Side-chain swaps in a nanobody against an ADP-ribosylglycohydrolase family protein

The starting design was a nanobody (VHH) modelled against a mostly helical patch of an ADP-ribosylglycohydrolase family protein from Paenibacillus alginolyticus. Each variant's structure and change in binding were computed, not measured.

Target sequence: MAWREASNSHVKNGIYGEMCVSAMMAAAAVTADIETIVIAGLTEIPEKSRLAEDIYRIIAWKKETISWEDAIDRIHQQYDEESPLHWCHTNANAMIVALGFLFEINP

Starting binder: EVQLVESGGGQVETGGSLRLSCQASGSGSPILLMAWFRQRPGKEREFVATILDYNGLTTYGSSVKGRFTISRDNAKSTVYLQMNSLKPEDTAVYYCYALEGYSGSWGQGTQVTVSS

Computed backbone of the complex, before any changes:
């Protein structure tokens, strides 16, 4: 099987991760409404992209009332499984930013 | 809640450099990220750069990428914005921002003026 990373979504995910974070931060400058902030990030990326799925997963985890620590652990596991390929860093960044808006962090 | 104190603003000529600092204190919870925003004359506040305290990953606004660098000193609870190749369009009040999960806090801002 040919290398799929070099020919497809890896580069696009990097750009979309940056756009997603930039949009969430831009929204945070003008509103404290957390759902509006996260939705602003989602509007900058393709609806069916892997990044969009990851952000929706963070939203679902909040609805399931899992703890911040559990959510971080799940992101770490996903990040570690993909880290040797180095294509997921901006997606992890976007996931953690969304997590930071949606979850209260406990000490 | 976290208290944020910016410093390092001032006047500089086009092409020059300036370094902003933001010290965070009084946080009862871990800070997830810190960021810089700016408000240019007559414009809305816009995103400049953010750094995740958790893992050090950074994201930049398109207008400053390649010229500005955000960094942090965990020992001093301080984040920096190194601004190089400054343009008159970078003239703005620069604000520090910190997110403590749900709760965002803003500094008072520091003025940066880039003269022709």
């Amino acid at each position: 099987m040919a290398w799929r990373e070099a020919s497809n979504s890896h580069v696009k995910n990097g750009i979309y991760g940056e756009m997603c974070v930039s949009a969430m931060m831009a929204a945070a400058a003008v509103t404290a409404d957390i759902e509006t902030i996260v939705i602003a990030g989602l509007t900058e990326i393709p609806e069916k992209s892997r990044l969009a799925e990851d952000i929706y997963r963070i939203i679902a985890w909040k609805k399931e009332t899992i703890s911040w620590e559990d959510a971080i652990d799940r992101i770490h596991q996903q990040y570690d499984e993909e880290s040797p390929l180095h294509w997921c860093h901006t997606n992890a960044n976007a996931m953690i930013v969304a997590l930071g808006f949606l979850f209260e962090i406990n000490p | 809640e976290v208290q944020l104190v910016e410093s390092g603003g001032g006047q500089v000529e086009t092409g020059g450099s300036l370094r902003l600092s933001c010290q965070a204190s009084g946080s009862g919870s871990p800070i997830l990220l810190m960021a810089w925003f700016r408000q240019r004359p007559g414009k809305e506040r816009e995103f400049v750069a953010t750094i995740l305290d958790y893992n050090g990953l950074t994201t930049y606004g398109s207008s400053v990428k390649g010229r500005f660098t955000i960094s942090r000193d965990n020992a001093k609870s301080t984040v920096y914005l190194q601004m190089n190749s400054l343009k008159p369009e970078d003239t703005a009040v620069y604000y520090c921002y910190a997110l403590e999960g749900y709760s965002g806090s803003w500094g008072q801002g520091t003025q940066v003026t880039v003269s022709s």

Numbering runs sequentially along each chain, not by an antibody scheme. Binder L33, F37, F47 and Y97 gathered around target M25, while binder R45 and W106 rested on target A29. In CDR2, L52, Y54 and L57 lay along target H76, H89, N93 and I96. CDR1 and CDR3 reached the target stretch from G100 to I105, and binder K65 formed a salt bridge with target E18.

Step 1. The model said Y54K greatly weakened the interface. The CDR2 tyrosine had lain against target I72, H76 and I96 and hydrogen-bonded to H76. With lysine, the binder could not be placed reliably. A flexible, charged chain was probably a poor substitute for a ring on this partly hydrophobic surface. The starting design remained the baseline.

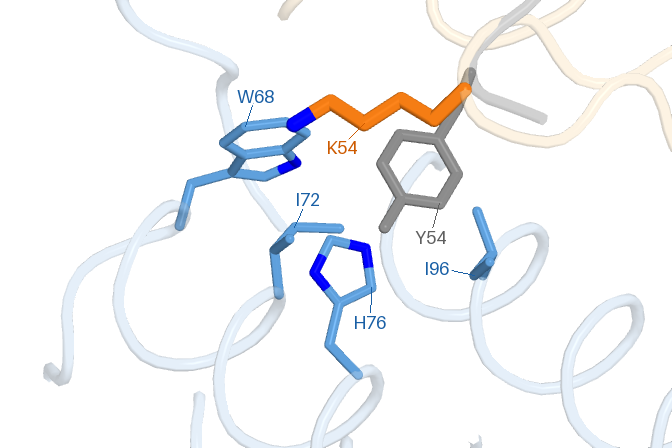
Y54K laid onto the earlier pose, with the old side chain gray, the new one orange and target W68, I72, H76 and I96 blue. Here and below, any dashes link polar atoms that lie close in one sampled model; the text goes by what most predictions agree on, which may be fewer bonds.

Step 2. With P30T, predicted affinity stayed about where it was. The CDR1 proline had rested on target I105, which threonine only grazed, and binder Y54 lost contact with target I72. Neither contact seemed decisive here, and the swap was not kept.

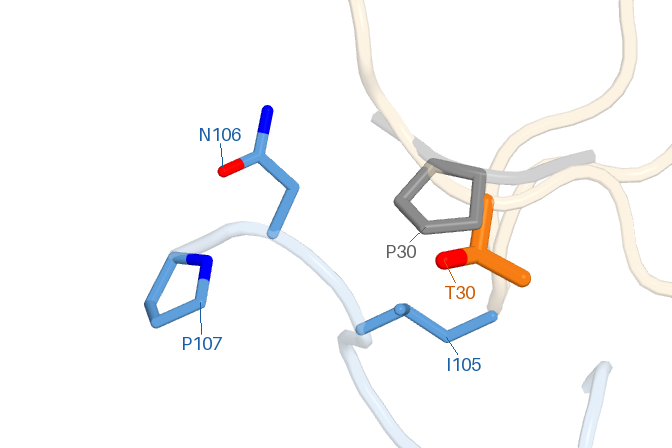
P30T beside target I105, N106 and P107.

Step 3. When A35I went into the binder, predicted affinity fell sharply. Alanine had just brushed target M25, and the variant had no dependable pose. The branched side chain may have crowded the binder residues surrounding that methionine. Alanine stayed.

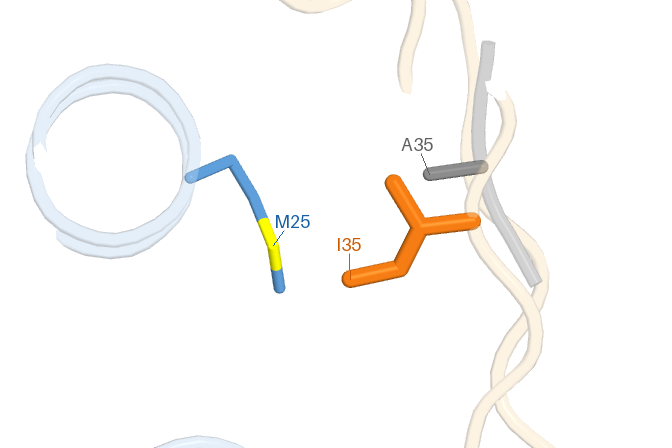
A35I with target M25.

Step 4. The model said Y102M left the interface much weaker. This CDR3 tyrosine had touched target I34 and E104, with a backbone-to-backbone hydrogen bond to target G100. Methionine gave no trustworthy placement, so no new contacts were available to explain the loss. The baseline was unchanged.

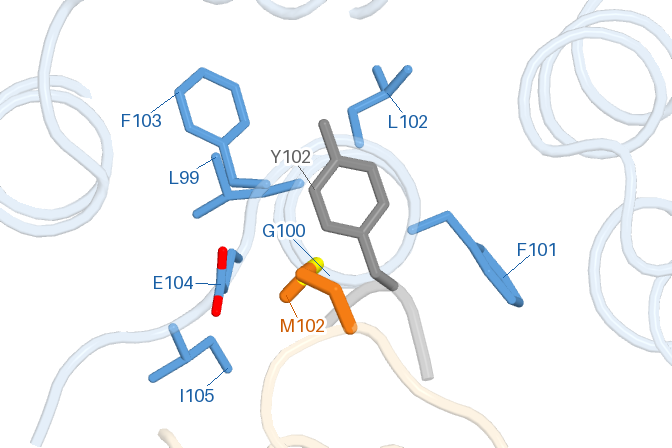
Y102M laid onto the earlier pose, beside target residues L99 through I105.

Step 5. With N55R, predicted affinity rose. The CDR2 asparagine had made only glancing contact with target I96, whereas arginine formed a salt bridge with target D80. Its length and positive charge plausibly brought that acidic partner into play. N55R entered the baseline.

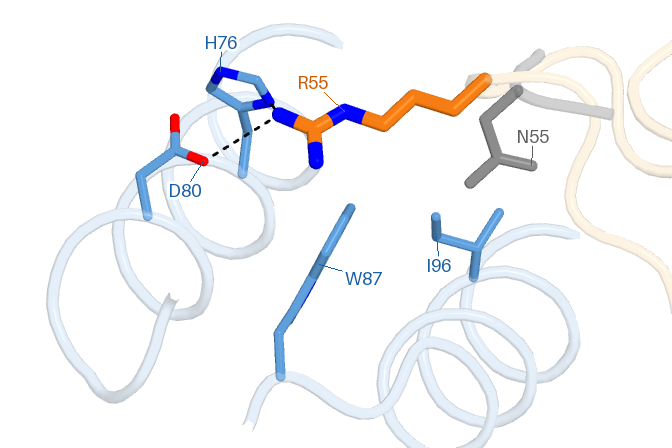
N55R among target H76, D80, W87 and I96.

Step 6. Putting L52F into the binder lowered predicted affinity steeply. Leucine had fitted against target N93, I96 and V97, and phenylalanine left the binding pose uncertain. The larger, rigid ring probably did not fit that space. Leucine was retained.

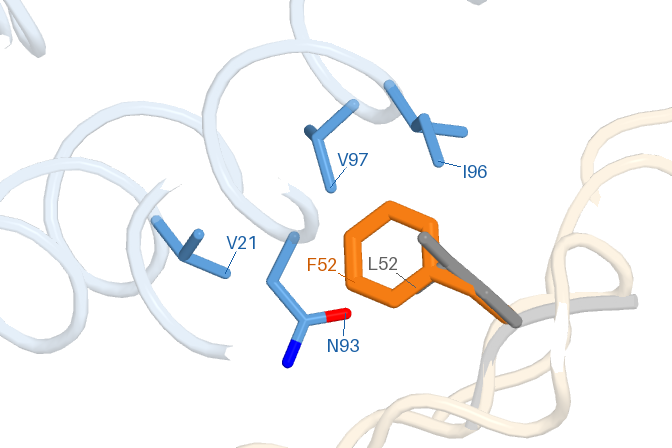
L52F laid onto the earlier pose, with target V21, N93, I96 and V97.

Step 7. According to the model, G101P severely weakened the interface. The CDR3 glycine had lightly touched target G100 and F103, and no reliable complex emerged with proline. Proline restricts the backbone, which the loop as it then stood may not have accommodated. The swap was dropped.

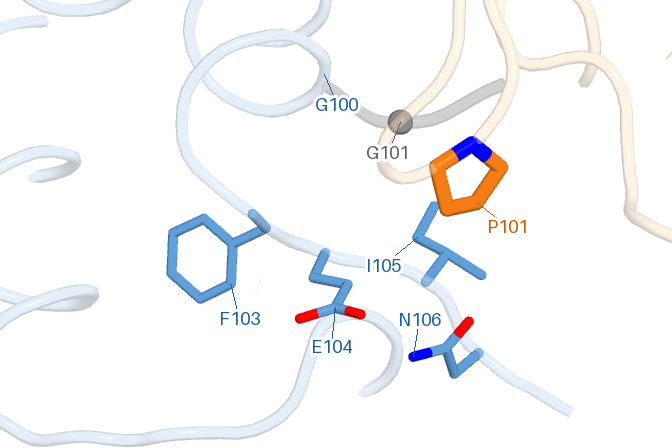
G101P laid onto the earlier pose, near target G100, F103, E104 and I105.

Step 8. With L57S, expected affinity went up. Leucine had leaned on target N93, and serine hydrogen-bonded to it, suggesting that a small hydroxyl suited this polar amide better. Elsewhere, binder E44 met target V30, binder Y54 met target A92, and binder R55 bonded to the backbone of target E81. Binder T59 lost its hydrogen bond to target N93, while binder Y102 and W106 came away from target F103 and A29, respectively. The baseline became N55R+L57S.

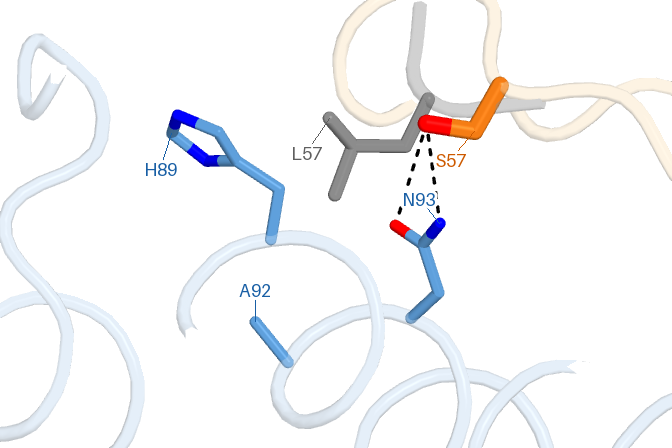
L57S beside target H89, A92 and N93.

Step 9. When L52F went into this baseline, predicted affinity dropped heavily. Leucine had contacted target N93 and V97, and the variant again lacked a credible pose. Shrinking binder residue 57 had apparently made no room for the ring. The baseline stood.

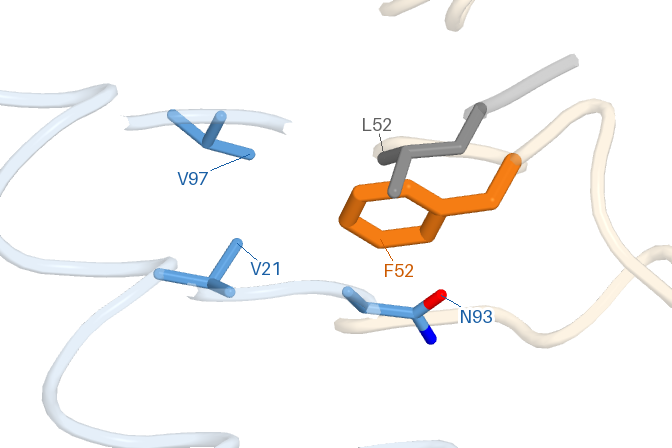
L52F with target V21, N93 and V97.

Step 10. The model said Y102G strengthened the interface. Glycine gave up the tyrosine's contacts with target I34 and E104 but preserved the backbone hydrogen bonds to target G100 and F103. The main chain seemed to supply the useful interaction, perhaps more comfortably with glycine's freedom. Size alone was no explanation, since methionine had fared far worse than the bulkier tyrosine. Y102G was carried forward.

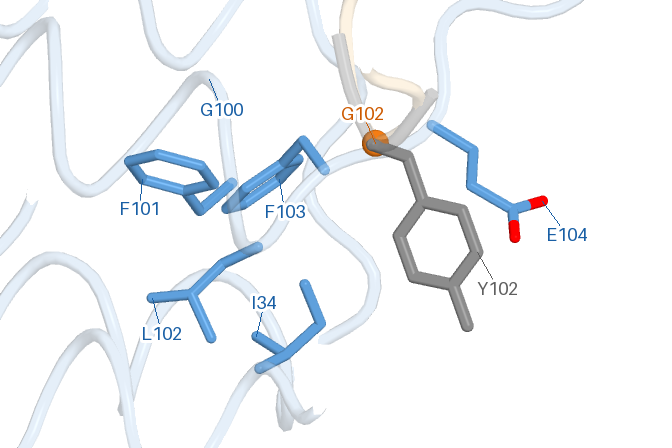
Y102G with target I34 and G100 through E104.

Step 11. With G102S, predicted affinity fell. Serine kept the backbone bonds to target G100 and F103, added a hydrogen bond to the F103 backbone, and pressed against target F103 and E104. Binder P30 also reached target W68. These added contacts did not explain the decline, though a backbone shape favoring glycine could have. Glycine stayed.

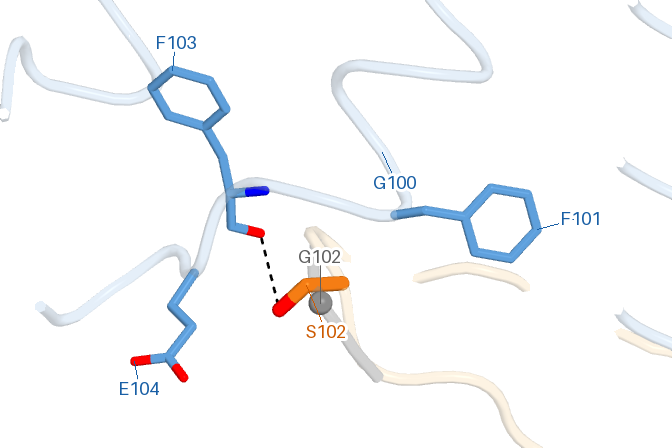
G102S near target G100, F101, F103 and E104.

Step 12. Putting S57V into the binder reduced predicted affinity. Valine still touched target N93 but could not make serine's hydrogen bond. Both valine and leucine had now trailed serine, suggesting that this site preferred a polar partner. Serine was retained.

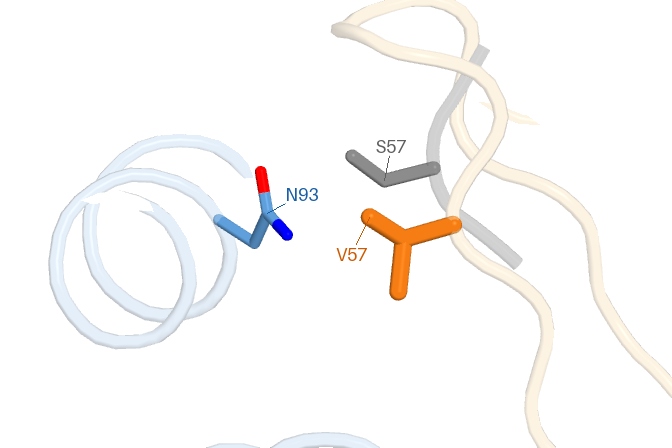
S57V beside target N93.

Step 13. The model said G101P made the interface stronger. Glycine's backbone hydrogen bond with target I105 gave way to proline's ring lying against target W68 and I105. Binder P30 gained contact with target W68, binder L32 left target W68 and G100, and binder K65 lost its salt bridge to target E18. Since this swap's poor showing in step 7, the baseline had acquired L57S+Y102G. The adjacent glycine may have let the loop accept proline, but no variant isolated that effect. G101P was kept.

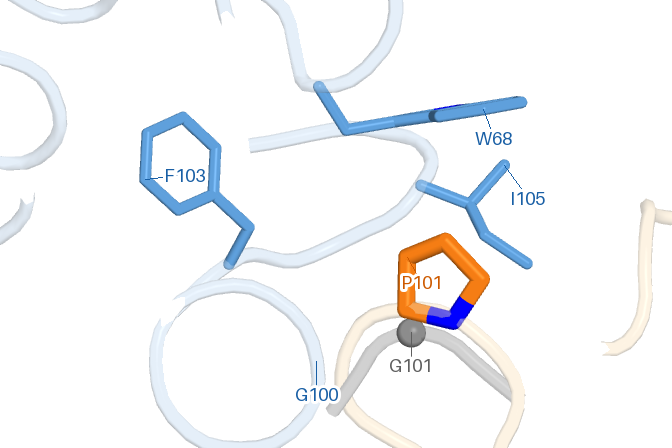
G101P among target W68, G100, F103 and I105.

Step 14. With L52F, predicted affinity fell far below the baseline's. Leucine had still been seated on target N93 and V97, and phenylalanine once more yielded no reliable placement. The repeated result pointed to a local lack of space that the CDR3 swaps had not relieved. Leucine stayed.

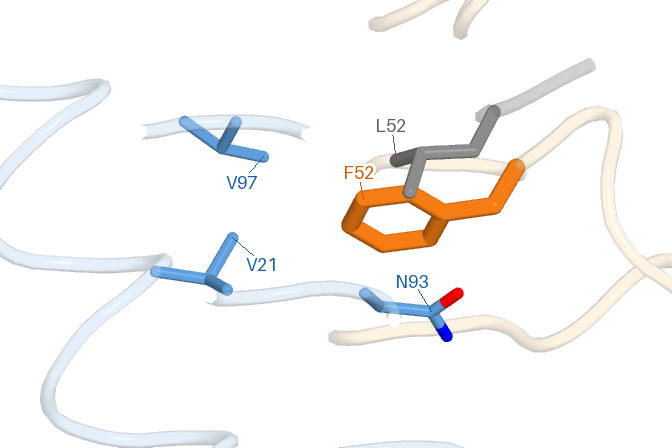
L52F beside target V21, N93 and V97.

Step 15. When P30T went into the binder, predicted affinity rose. Proline had contacted target W68, and threonine reached both W68 and target I105. Binder L32 returned to W68 and binder P101 gained target F103 and E104, although binder S29 lost target I105. Neutral in step 2, the swap may now have helped CDR1 settle beside the altered CDR3. It joined the baseline.

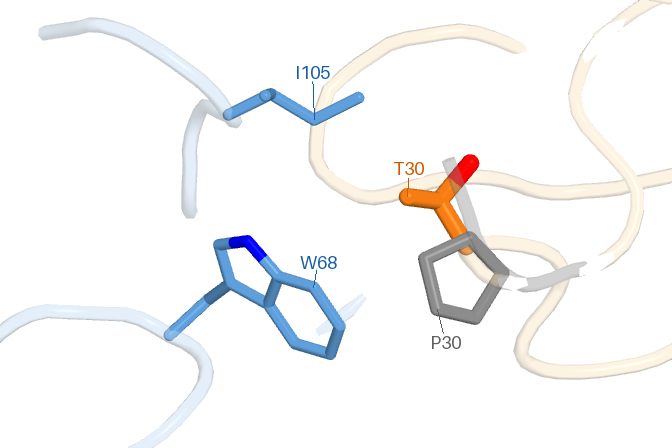
P30T with target W68 and I105.

Step 16. The model said L32Y greatly weakened the interface. Tyrosine kept leucine's contact with target W68 and added target G100. However, binder R45 lost its hydrogen bond to the backbone of target A29, binder Y54 left target H76, and binder P101 left target F103. Such scattered losses suggested that the larger ring shifted the whole binder. The swap was discarded.

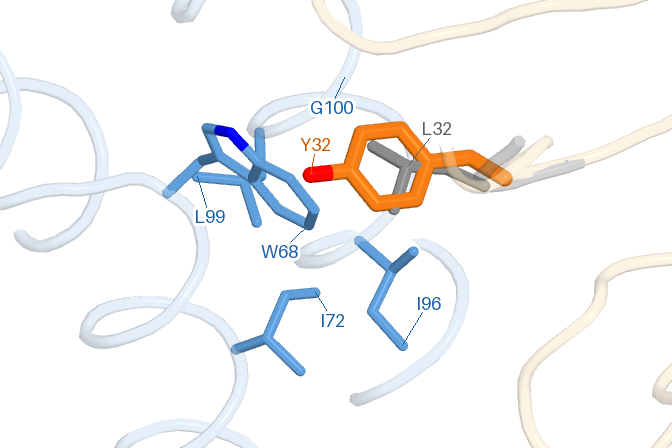
L32Y among target W68, I72, I96, L99 and G100.

The best design was that of step 15, P30T+N55R+L57S+G101P+Y102G, predicted to bind far better than the start and modelled with a confident interface.

Final binder: EVQLVESGGGQVETGGSLRLSCQASGSGSTILLMAWFRQRPGKEREFVATILDYRGSTTYGSSVKGRFTISRDNAKSTVYLQMNSLKPEDTAVYYCYALEPGSGSWGQGTQVTVSS

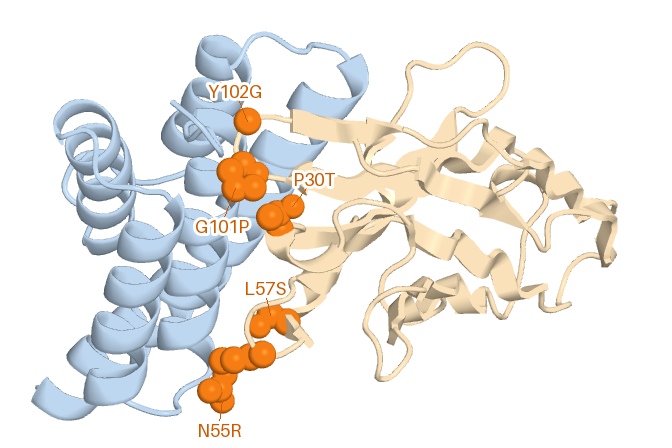
The whole final complex, with the target pale blue, the binder pale orange and the side chains that differ from the start as orange spheres.

The predictions favored a binder that covered target M25 and A29 with a largely hydrophobic face, built from L33, F37, F47 and Y97 and edged by R45. Those residues were never swapped, so their role rested on modelled contacts alone. Nearby, binder position 35 did much better as alanine than as isoleucine.

In CDR2, the favored pattern was leucine at 52 against target N93, I96 and V97, tyrosine at 54 against target H76 and I96, and a small polar serine at 57 bonding to target N93. Arginine was preferred at 55, although its partner moved from target D80 to target H89 in the final model.

At the target loop from F103 to I105, the predictions favored glycine at binder 102 for backbone pairing, with proline at 101 and threonine at 30 against target W68 and I105. The latter two helped only after other swaps were in place. They argued against aromatic bulk at binder 32 or 52, lysine at 54, hydrophobic side chains at 57, and methionine or serine at 102.